Tuning an antibody Fv against an LprI family protein

The target was a lysozyme inhibitor LprI family protein from Pleomorphomonadaceae, possibly a single domain of it.

Target sequence: MTVCRRVVFSVLALTMATLSPAAGRAADPSFDCDRPKGEIETLICGDDELAALDVELAKAFAGALARSAANNVQDLRSSQDDWVKARNACRQADDKRGCAIDAYRKRLGEI

Starting Fv, numbered sequentially along each chain: VH: DVQLQESGPGLVKPSQSLSLTCSVTGYSKPRRPSWSWIRQFPGNKLEWMGYISHSGSTYFNPSLKSRFSITRDTSKNQFFLKLNSVTTEDTATYYCTRNFGGINLFLFWGQGTSVTVSS VL: DIQLTQTTSSLSASLGDRVTISCRASQDVGVDLNWYQQKPDGTVKLLIYYAYLLKSGVPSRFTASGSGRDYSLAISNLEQEDIATYFCQQSDDYLTTFGGGTKLEIK

Co-folded model of the target and the binder:
Amino acid sequence: MTVCRRVVFSVLALTMATLSPAAGRAADPSFDCDRPKGEIETLICGDDELAALDVELAKAFAGALARSAANNVQDLRSSQDDWVKARNACRQADDKRGCAIDAYRKRLGEI
Amino acid sequence: DVQLQESGPGLVKPSQSLSLTCSVTGYSKPRRPSWSWIRQFPGNKLEWMGYISHSGSTYFNPSLKSRFSITRDTSKNQFFLKLNSVTTEDTATYYCTRNFGGINLFLFWGQGTSVTVSS
Amino acid sequence: DIQLTQTTSSLSASLGDRVTISCRASQDVGVDLNWYQQKPDGTVKLLIYYAYLLKSGVPSRFTASGSGRDYSLAISNLEQEDIATYFCQQSDDYLTTFGGGTKLEIK
Repeated sequence: MTVCRRVVFSVLALTMATLSPAAGRAADPSFDCDRPKGEIETLICGDDELAALDVELAKAFAGALARSAANNVQDLRSSQDDWVKARNACRQADDKRGCAIDAYRKRLGEI
Repeated sequence: DVQLQESGPGLVKPSQSLSLTCSVTGYSKPRRPSWSWIRQFPGNKLEWMGYISHSGSTYFNPSLKSRFSITRDTSKNQFFLKLNSVTTEDTATYYCTRNFGGINLFLFWGQGTSVTVSS
Repeated sequence: DIQLTQTTSSLSASLGDRVTISCRASQDVGVDLNWYQQKPDGTVKLLIYYAYLLKSGVPSRFTASGSGRDYSLAISNLEQEDIATYFCQQSDDYLTTFGGGTKLEIK
């Protein structure tokens, strides 16, 4: 069932009622939630939308690595590290959740 | 880190049920944990058996049909497999895993427990 | 079902070598290809996820690549602790599958 990972259930997949996009959002983000590193990772670990965005971004970043020339890979990894720091600075925002969502969506548009 | 330990009988007779426990330690915060059972046959072949989410939803390998179930006891940090009507083809090492990044990424594995199905 | 083939079942190398372990998928699985290490005592660890991402705590001498349906795990500066069996696994389909494994031995 290769259709299941991103458009998995075409919103109308009634024959696949046991597998839906909403049910798949119960999964963890792409980092270890048993030892979250700071307030924003803790927030992501408890939030279905943020966790799904984190998985989407991790896969998008992996795709960017696949497309990069060998001499650009280090720069791409460094920019991702910088982005993680910027995301974590959302701990200083009044709306931390909204800040984190915006950070993920902006980064997805850039990579 | 989370540590997982499988336990249960090492020998089961054909047609009986196999029951295994996965005990989890190092899990110190309420989170959205999810778990799998994976088995390794003689000859090294690995097979994913099934998944249980933090909410209790389950997803199973179709090859196990209705023989397989996963349950949990969140108060004891344990989850369980039950495999009915075993045959010698169910002889394997059984692993439990802590998943992340979707249903089928296996972050931490238990030590594995060997189960032989034999008369 | 998506089949993963590791054509080399056993590989011998010397300390300090660079080795490459191959995995071929029956269809393009994108970045949904992962690598695991199983030590001789049976303990299993995740090394690489989403084809390219190194799990935290895994030495940087482990690298991975892919082209088309061909995926590779490379180990540089081979050490004694790298004696293990290495499995690829696809997570593109809910019915995840594993390769047959490649056993690495040190001469």

All structures and binding effects here are computed predictions, and none was measured in an experiment.

The first mutant combined VH R98H and G101N with VL D32L and D92E, and its predicted interaction was far weaker than that of the starting design, the initial incumbent. VH R98 had formed salt bridges with target D28 and D34, and VL D32 with target K59. Histidine and leucine kept none of them, a plausible reason for the drop. The binder shifted, and VH N101 hydrogen-bonded to the backbone of target D28, whereas glycine had also bonded to P29.

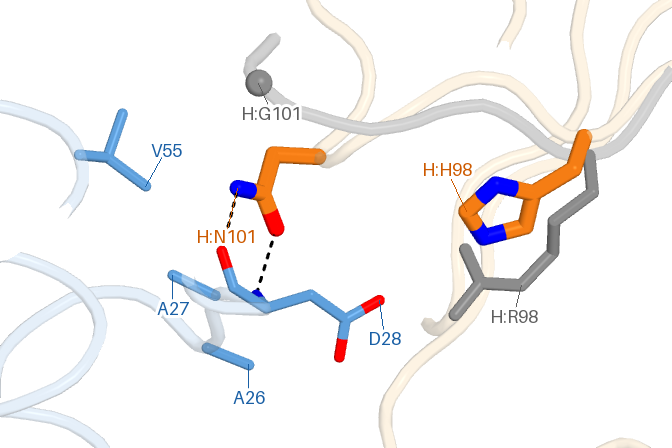
VH G101N and R98H near target A27 and D28, with the old binder laid onto the new pose, old side chains gray, new ones orange and target residues blue. Each close-up shows one of several predicted models, with close polar atoms joined by dashes; a bond that most other predictions lack is treated as absent in the text.

Put simply, VH R32G and Y59W with VL Y49F and Y94R made the modelled binder stick far less tightly. Glycine erased the salt bridge from VH R32, in CDR-H1, to target D48. The pose moved and VH G101 lost its backbone bonds, while the other new side chains hardly reached the target.

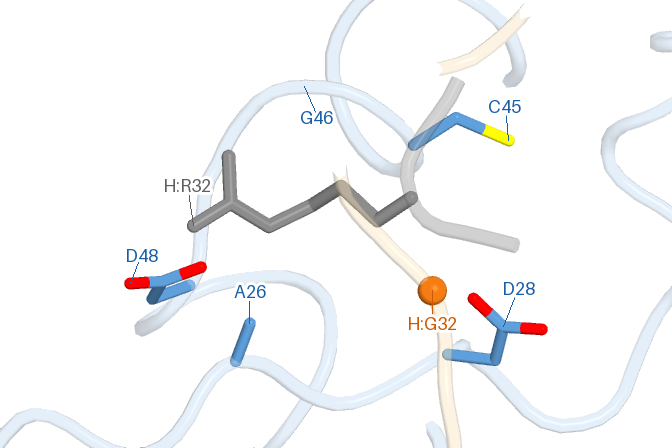
VH R32G with target D28, C45 and D48.

VH K29R and Y59I with VL L53R were likely a major setback. No reliable pose emerged, so the new contacts were unknown. VL L53, in CDR-L2, had rested against target A58, F61 and A62, a nonpolar helix face that probably suited arginine poorly.

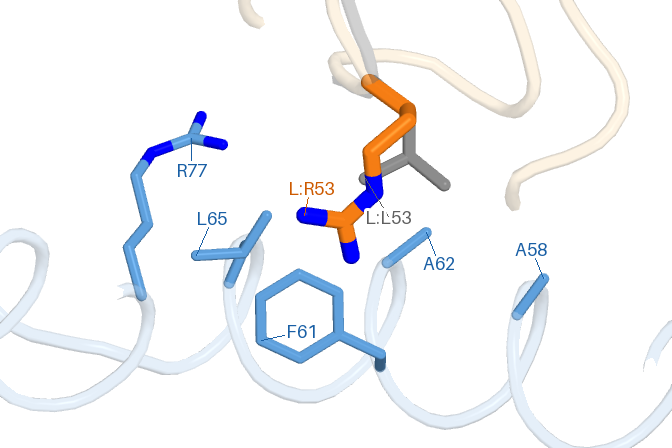
VL L53R laid onto the earlier design's pose, beside target A58, F61 and A62.

Carrying VH G102P with VL D32G and D93S, the binder was predicted to bind far less readily, again without a trustworthy pose. Removing the VL D32 side chain ruled out its salt bridge to target K59, and proline may have constrained CDR-H3.

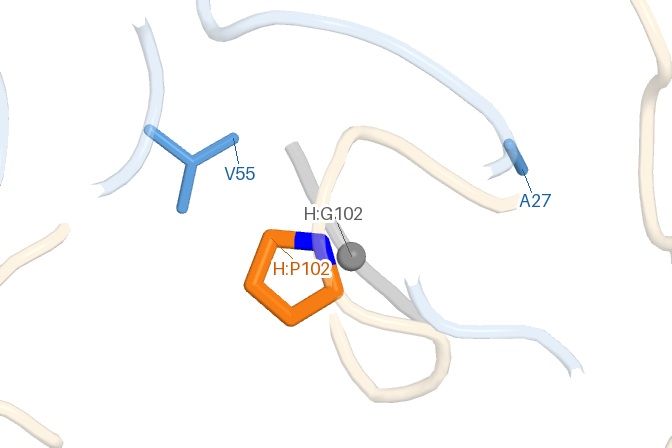
VH G102P near target A27 and V55.

With VH Y51R, G102Y and L107S, the computed interaction lost a great deal of strength. VH Y102 leaned on target V55, but the binder shifted and neighbouring VH G101 lost its backbone bond to target D28. The small VH S107 also gave up leucine's contact with target D32. Extra bulk in CDR-H3 may have disturbed its fit.

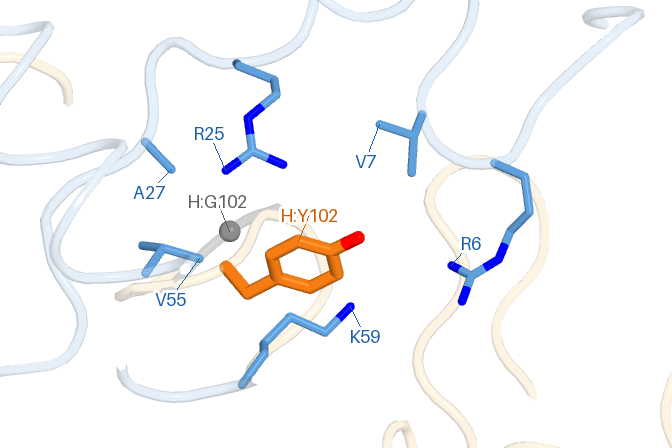
VH G102Y with target A27, V55 and K59.

VH P33S, Y59S and G101A with VL Y94S made the binder stick less tightly in the model. VH A101 lay against target S30 but lacked glycine's backbone bonds to D28 and P29. Together with the earlier asparagine, this suggested that the loop fitted best with no side chain there, though neither change was tested alone.

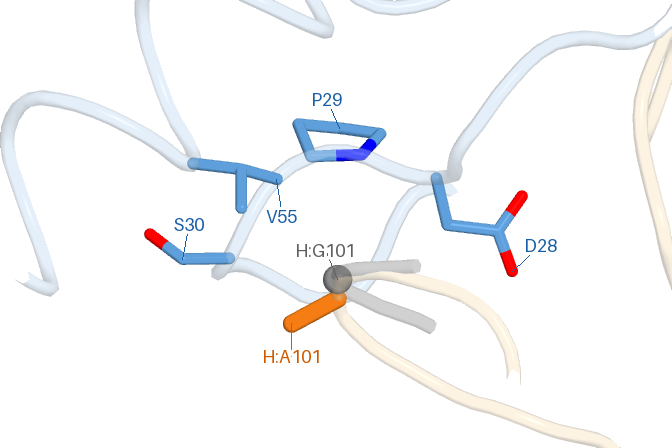
VH G101A beside target D28, P29 and S30.

VH H54Y with VL V29I and Y52L was likely an improvement. In CDR-H2, histidine had rested on target A26, whereas tyrosine hydrogen-bonded to D48. VL L52 kept nonpolar contact with target L65 and A66 but let go of A62, and VL I29 stayed off the interface. VH R32 also gained a bond to the backbone of target A27. The added polar contacts may have helped, and this mutant became the incumbent.

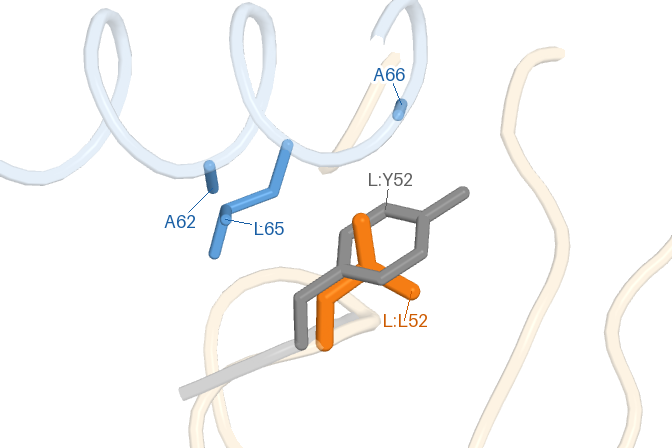
VL Y52L with target A62, L65 and A66.

Given VH I103W and VL L53Y, the binder was expected to bind less readily than the incumbent. Locally both looked useful: tryptophan settled against target R25, and tyrosine added hydrogen bonds to the backbone of target A58 and A62. However, VH G101 lost its bond to target D28, so the larger rings may have come at the expense of the CDR-H3 fit.

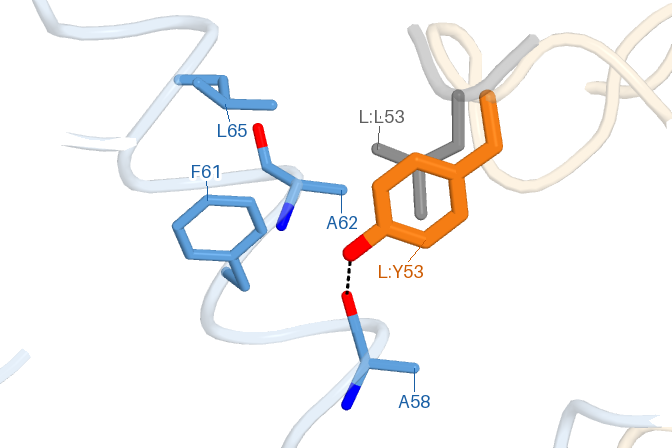
VL L53Y with target A58, F61 and A62.

The VH S55E and I103T mutant lost predicted strength against the incumbent. VH E55 only grazed target G24 through A26, and threonine lost isoleucine's faint contact with A22 and A23. The larger changes were indirect: as the binder moved, VH Y27 left target D34, and VH R32 left target A27 and C45.

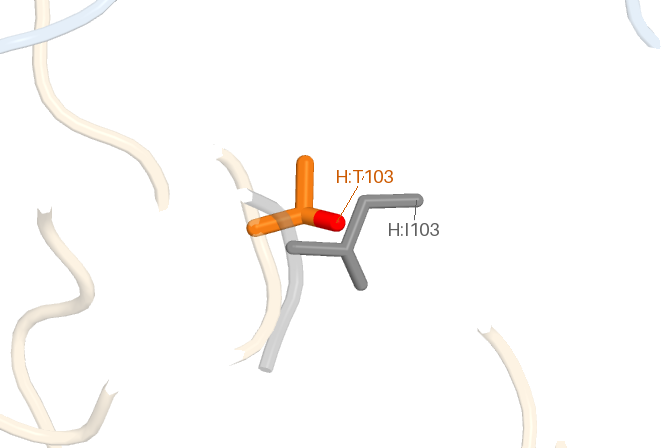
VH I103T, with the old binder laid onto the new pose and no target residue close enough to draw.

In short, VH Y51D and Y54L with VL Y50H greatly loosened the modelled grip. VH D51 traded a hydrogen bond to the backbone of target A26 for a salt bridge with R25, and VL H50 still lay on target A58 and K59. Leucine could not reproduce the bond from VH Y54 to target D48, and VH L107 came away from target D32. The new salt bridge apparently did not compensate.

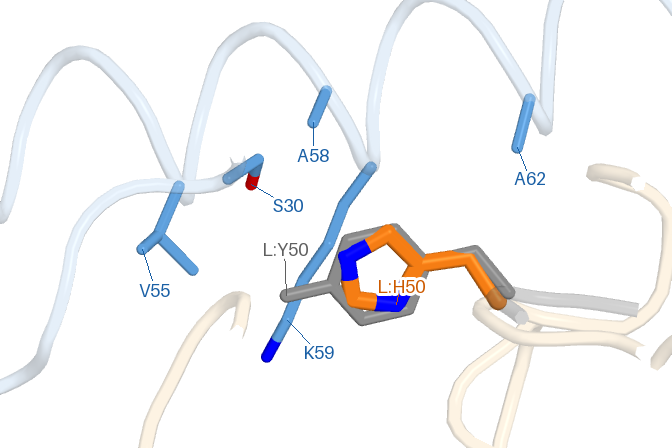
VL Y50H near target A58, K59 and A62.

VH S28P, P30S and N104G with VL K55W were likely a step forward. In CDR-L2, lysine had made no steady contact, but tryptophan packed against target S30 and F31, a sensible place for a broad aromatic ring. The new VH residues made little or no contact. In the shifted pose, VH R31 paired with target D34, and VH R32 moved from target A27 and C45 to R25. Tryptophan was the most visible candidate for the gain, and all four mutations passed into the new incumbent.

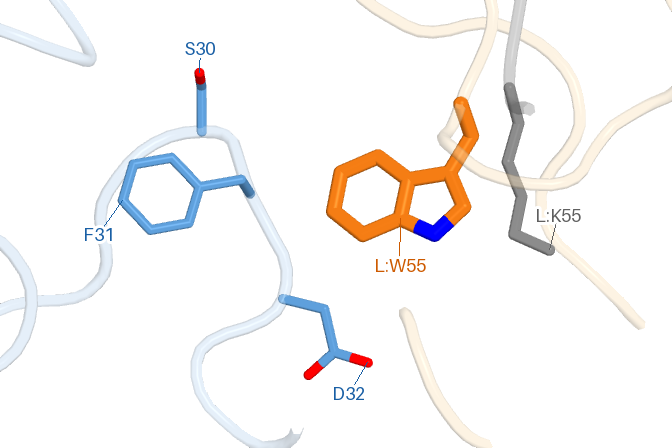
VL K55W with target S30, F31 and D32.

With VH R32H, R98W and N99D plus VL D93T, the binder was predicted to engage far less readily. VH W98 still hydrogen-bonded to target D28 but could not form a salt bridge, and VH H32 merely brushed target R25 and its surroundings. VH F100 and I103 slipped off target F31 and S30. Removing positive charge and adding aspartate near an acidic loop probably hurt.

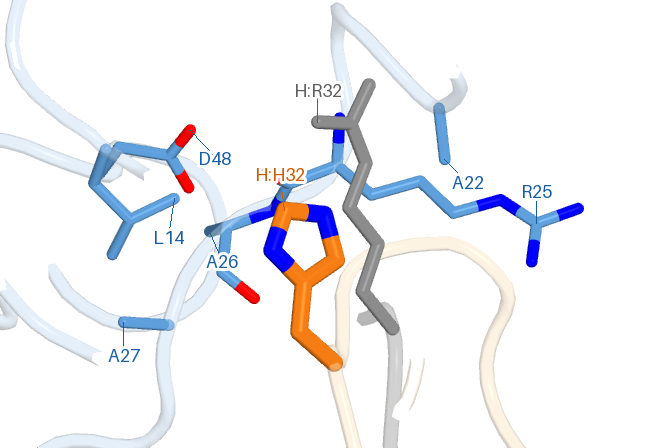
VH R32H near target R25, A27 and D48, with the old binder laid onto the new pose.

The interaction made by VH R31K with VL S56Y and D93R was computed to be much weaker. VH R31 had bonded to the backbone of target C33 and paired with D34. Lysine made no steady contact despite its matching charge, which suggested that arginine's reach and branched tip mattered. VL Y56 kept serine's hydrogen bond to target K37 and added packing, but the binder shifted.

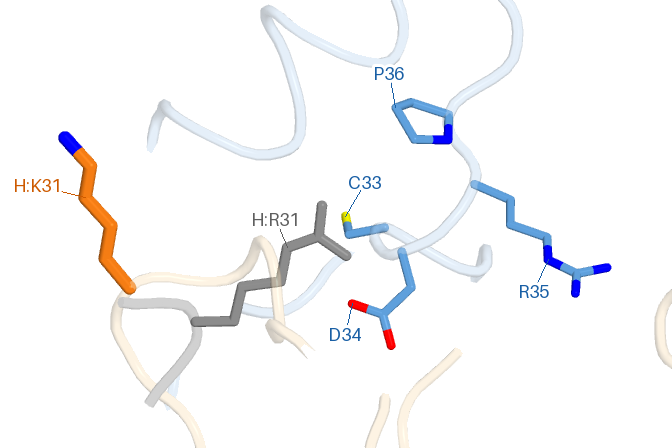
VH R31K with target C33, D34 and R35.

VH Y54F and R98G with VL Y50F and S56D made the binder stick much less tightly in the prediction. Glycine removed the salt bridge from VH R98 to target D28, and VH R31 lost its own to target D34. VL D56 gained one with target K37, and VL F50 moved from target A62 toward V55, but neither rescued the mutant. The loss at VH 98 was again a reasonable suspect.

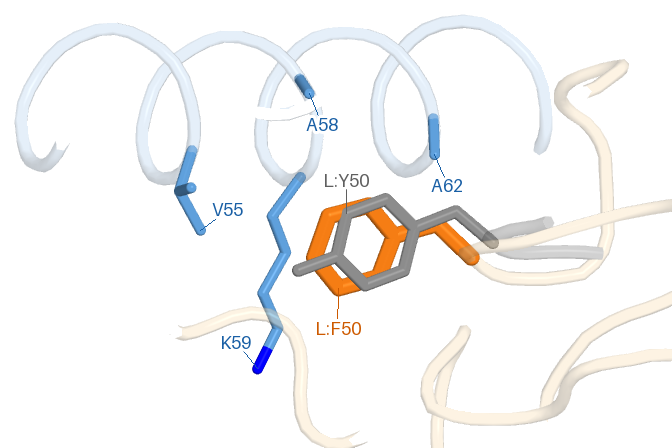
VL Y50F with target V55, A58, K59 and A62.

VH Y27R and R31F with VL L53Y and S56M were likely a large step back. VH R27 sat near target R35, bringing like charges together. VH F31 exchanged arginine's polar bonds for packing on target P36, T42 and C45, and VL M56 lost the bond to target K37. VL Y53 again bonded to the helix backbone, but repulsion and the lost polar contacts probably counted for more.

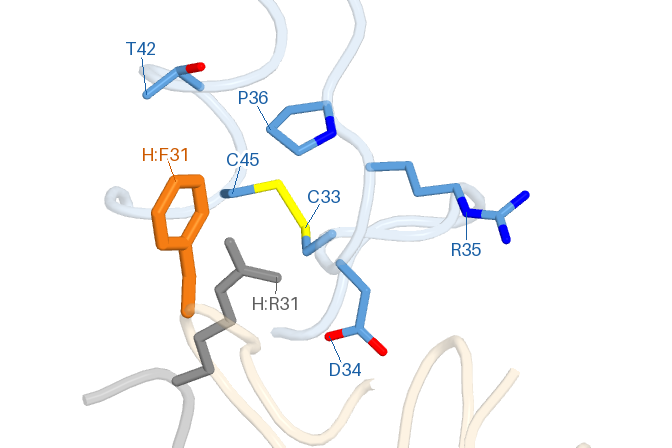
VH R31F with target C33, D34, P36 and C45.

Bearing VH S34T and N99L, the binder was predicted to bind more readily. Serine had made no steady contact, while threonine hydrogen-bonded to the backbone of target A23. Asparagine had only skimmed target D28, while leucine found a nonpolar partner in A22. The pose shifted, restoring VH L107 to target D32 but costing VH R31 its salt bridge to target D34. Gripping this alanine-rich loop may have outweighed that loss, and both mutations were kept.

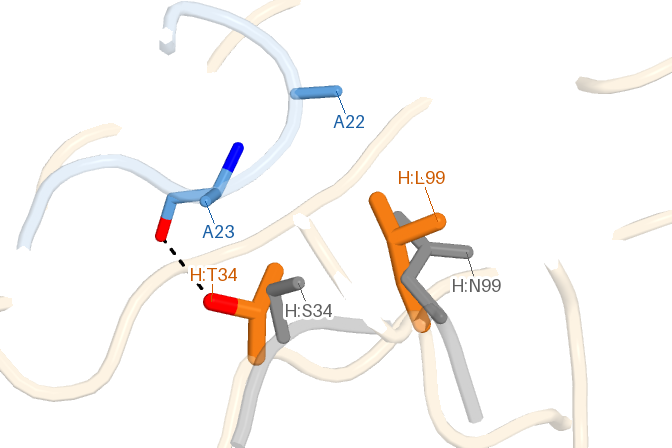
VH N99L and S34T beside target A22 and A23.

That mutant was the best overall, with a confidently modelled interface and far better predicted binding than the start. It carried VH S28P, P30S, S34T, H54Y, N99L and N104G, and VL V29I, Y52L and K55W.

Final sequence: VH: DVQLQESGPGLVKPSQSLSLTCSVTGYPKSRRPTWSWIRQFPGNKLEWMGYISYSGSTYFNPSLKSRFSITRDTSKNQFFLKLNSVTTEDTATYYCTRLFGGIGLFLFWGQGTSVTVSS VL: DIQLTQTTSSLSASLGDRVTISCRASQDIGVDLNWYQQKPDGTVKLLIYYALLLWSGVPSRFTASGSGRDYSLAISNLEQEDIATYFCQQSDDYLTTFGGGTKLEIK

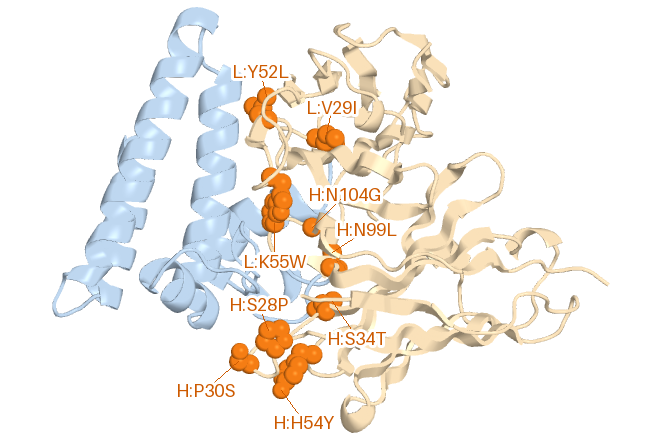
The final complex, with the target pale blue, the binder pale orange and side chains that differ from the start as orange spheres.

Because mutations always came in groups, the preferences at single positions remained inferences. The predictions favored arginine at VH 98 and VH 32 to meet target D28 and D48, and at VH 31 beside target C33 and C45. Acidic VH D1 and VL D32 complemented target R35 and K59. In CDR-H3 they favored glycine at VH 101 and 102, with nonpolar VH L99, F100, I103 and L107 lying along the target. VH T34 and Y51 supplied hydroxyls for the target backbone at A23 and P21, and VH Y54 ended up against target R25.

On the target helix from A58 to A66, the predictions favored VL Y50 and leucines at VL 52 and 53, with tryptophan at VL 55 covering target S30 and F31 in the nearby loop. They disfavored replacing the CDR-H1 and CDR-H3 arginines, even with lysine at VH 31, as well as crowding the CDR-H3 glycines, putting arginine or tyrosine at VL 53, and bringing positive charge near target R35. A new salt bridge or hydrogen bond was often not enough when established contacts were lost along the way.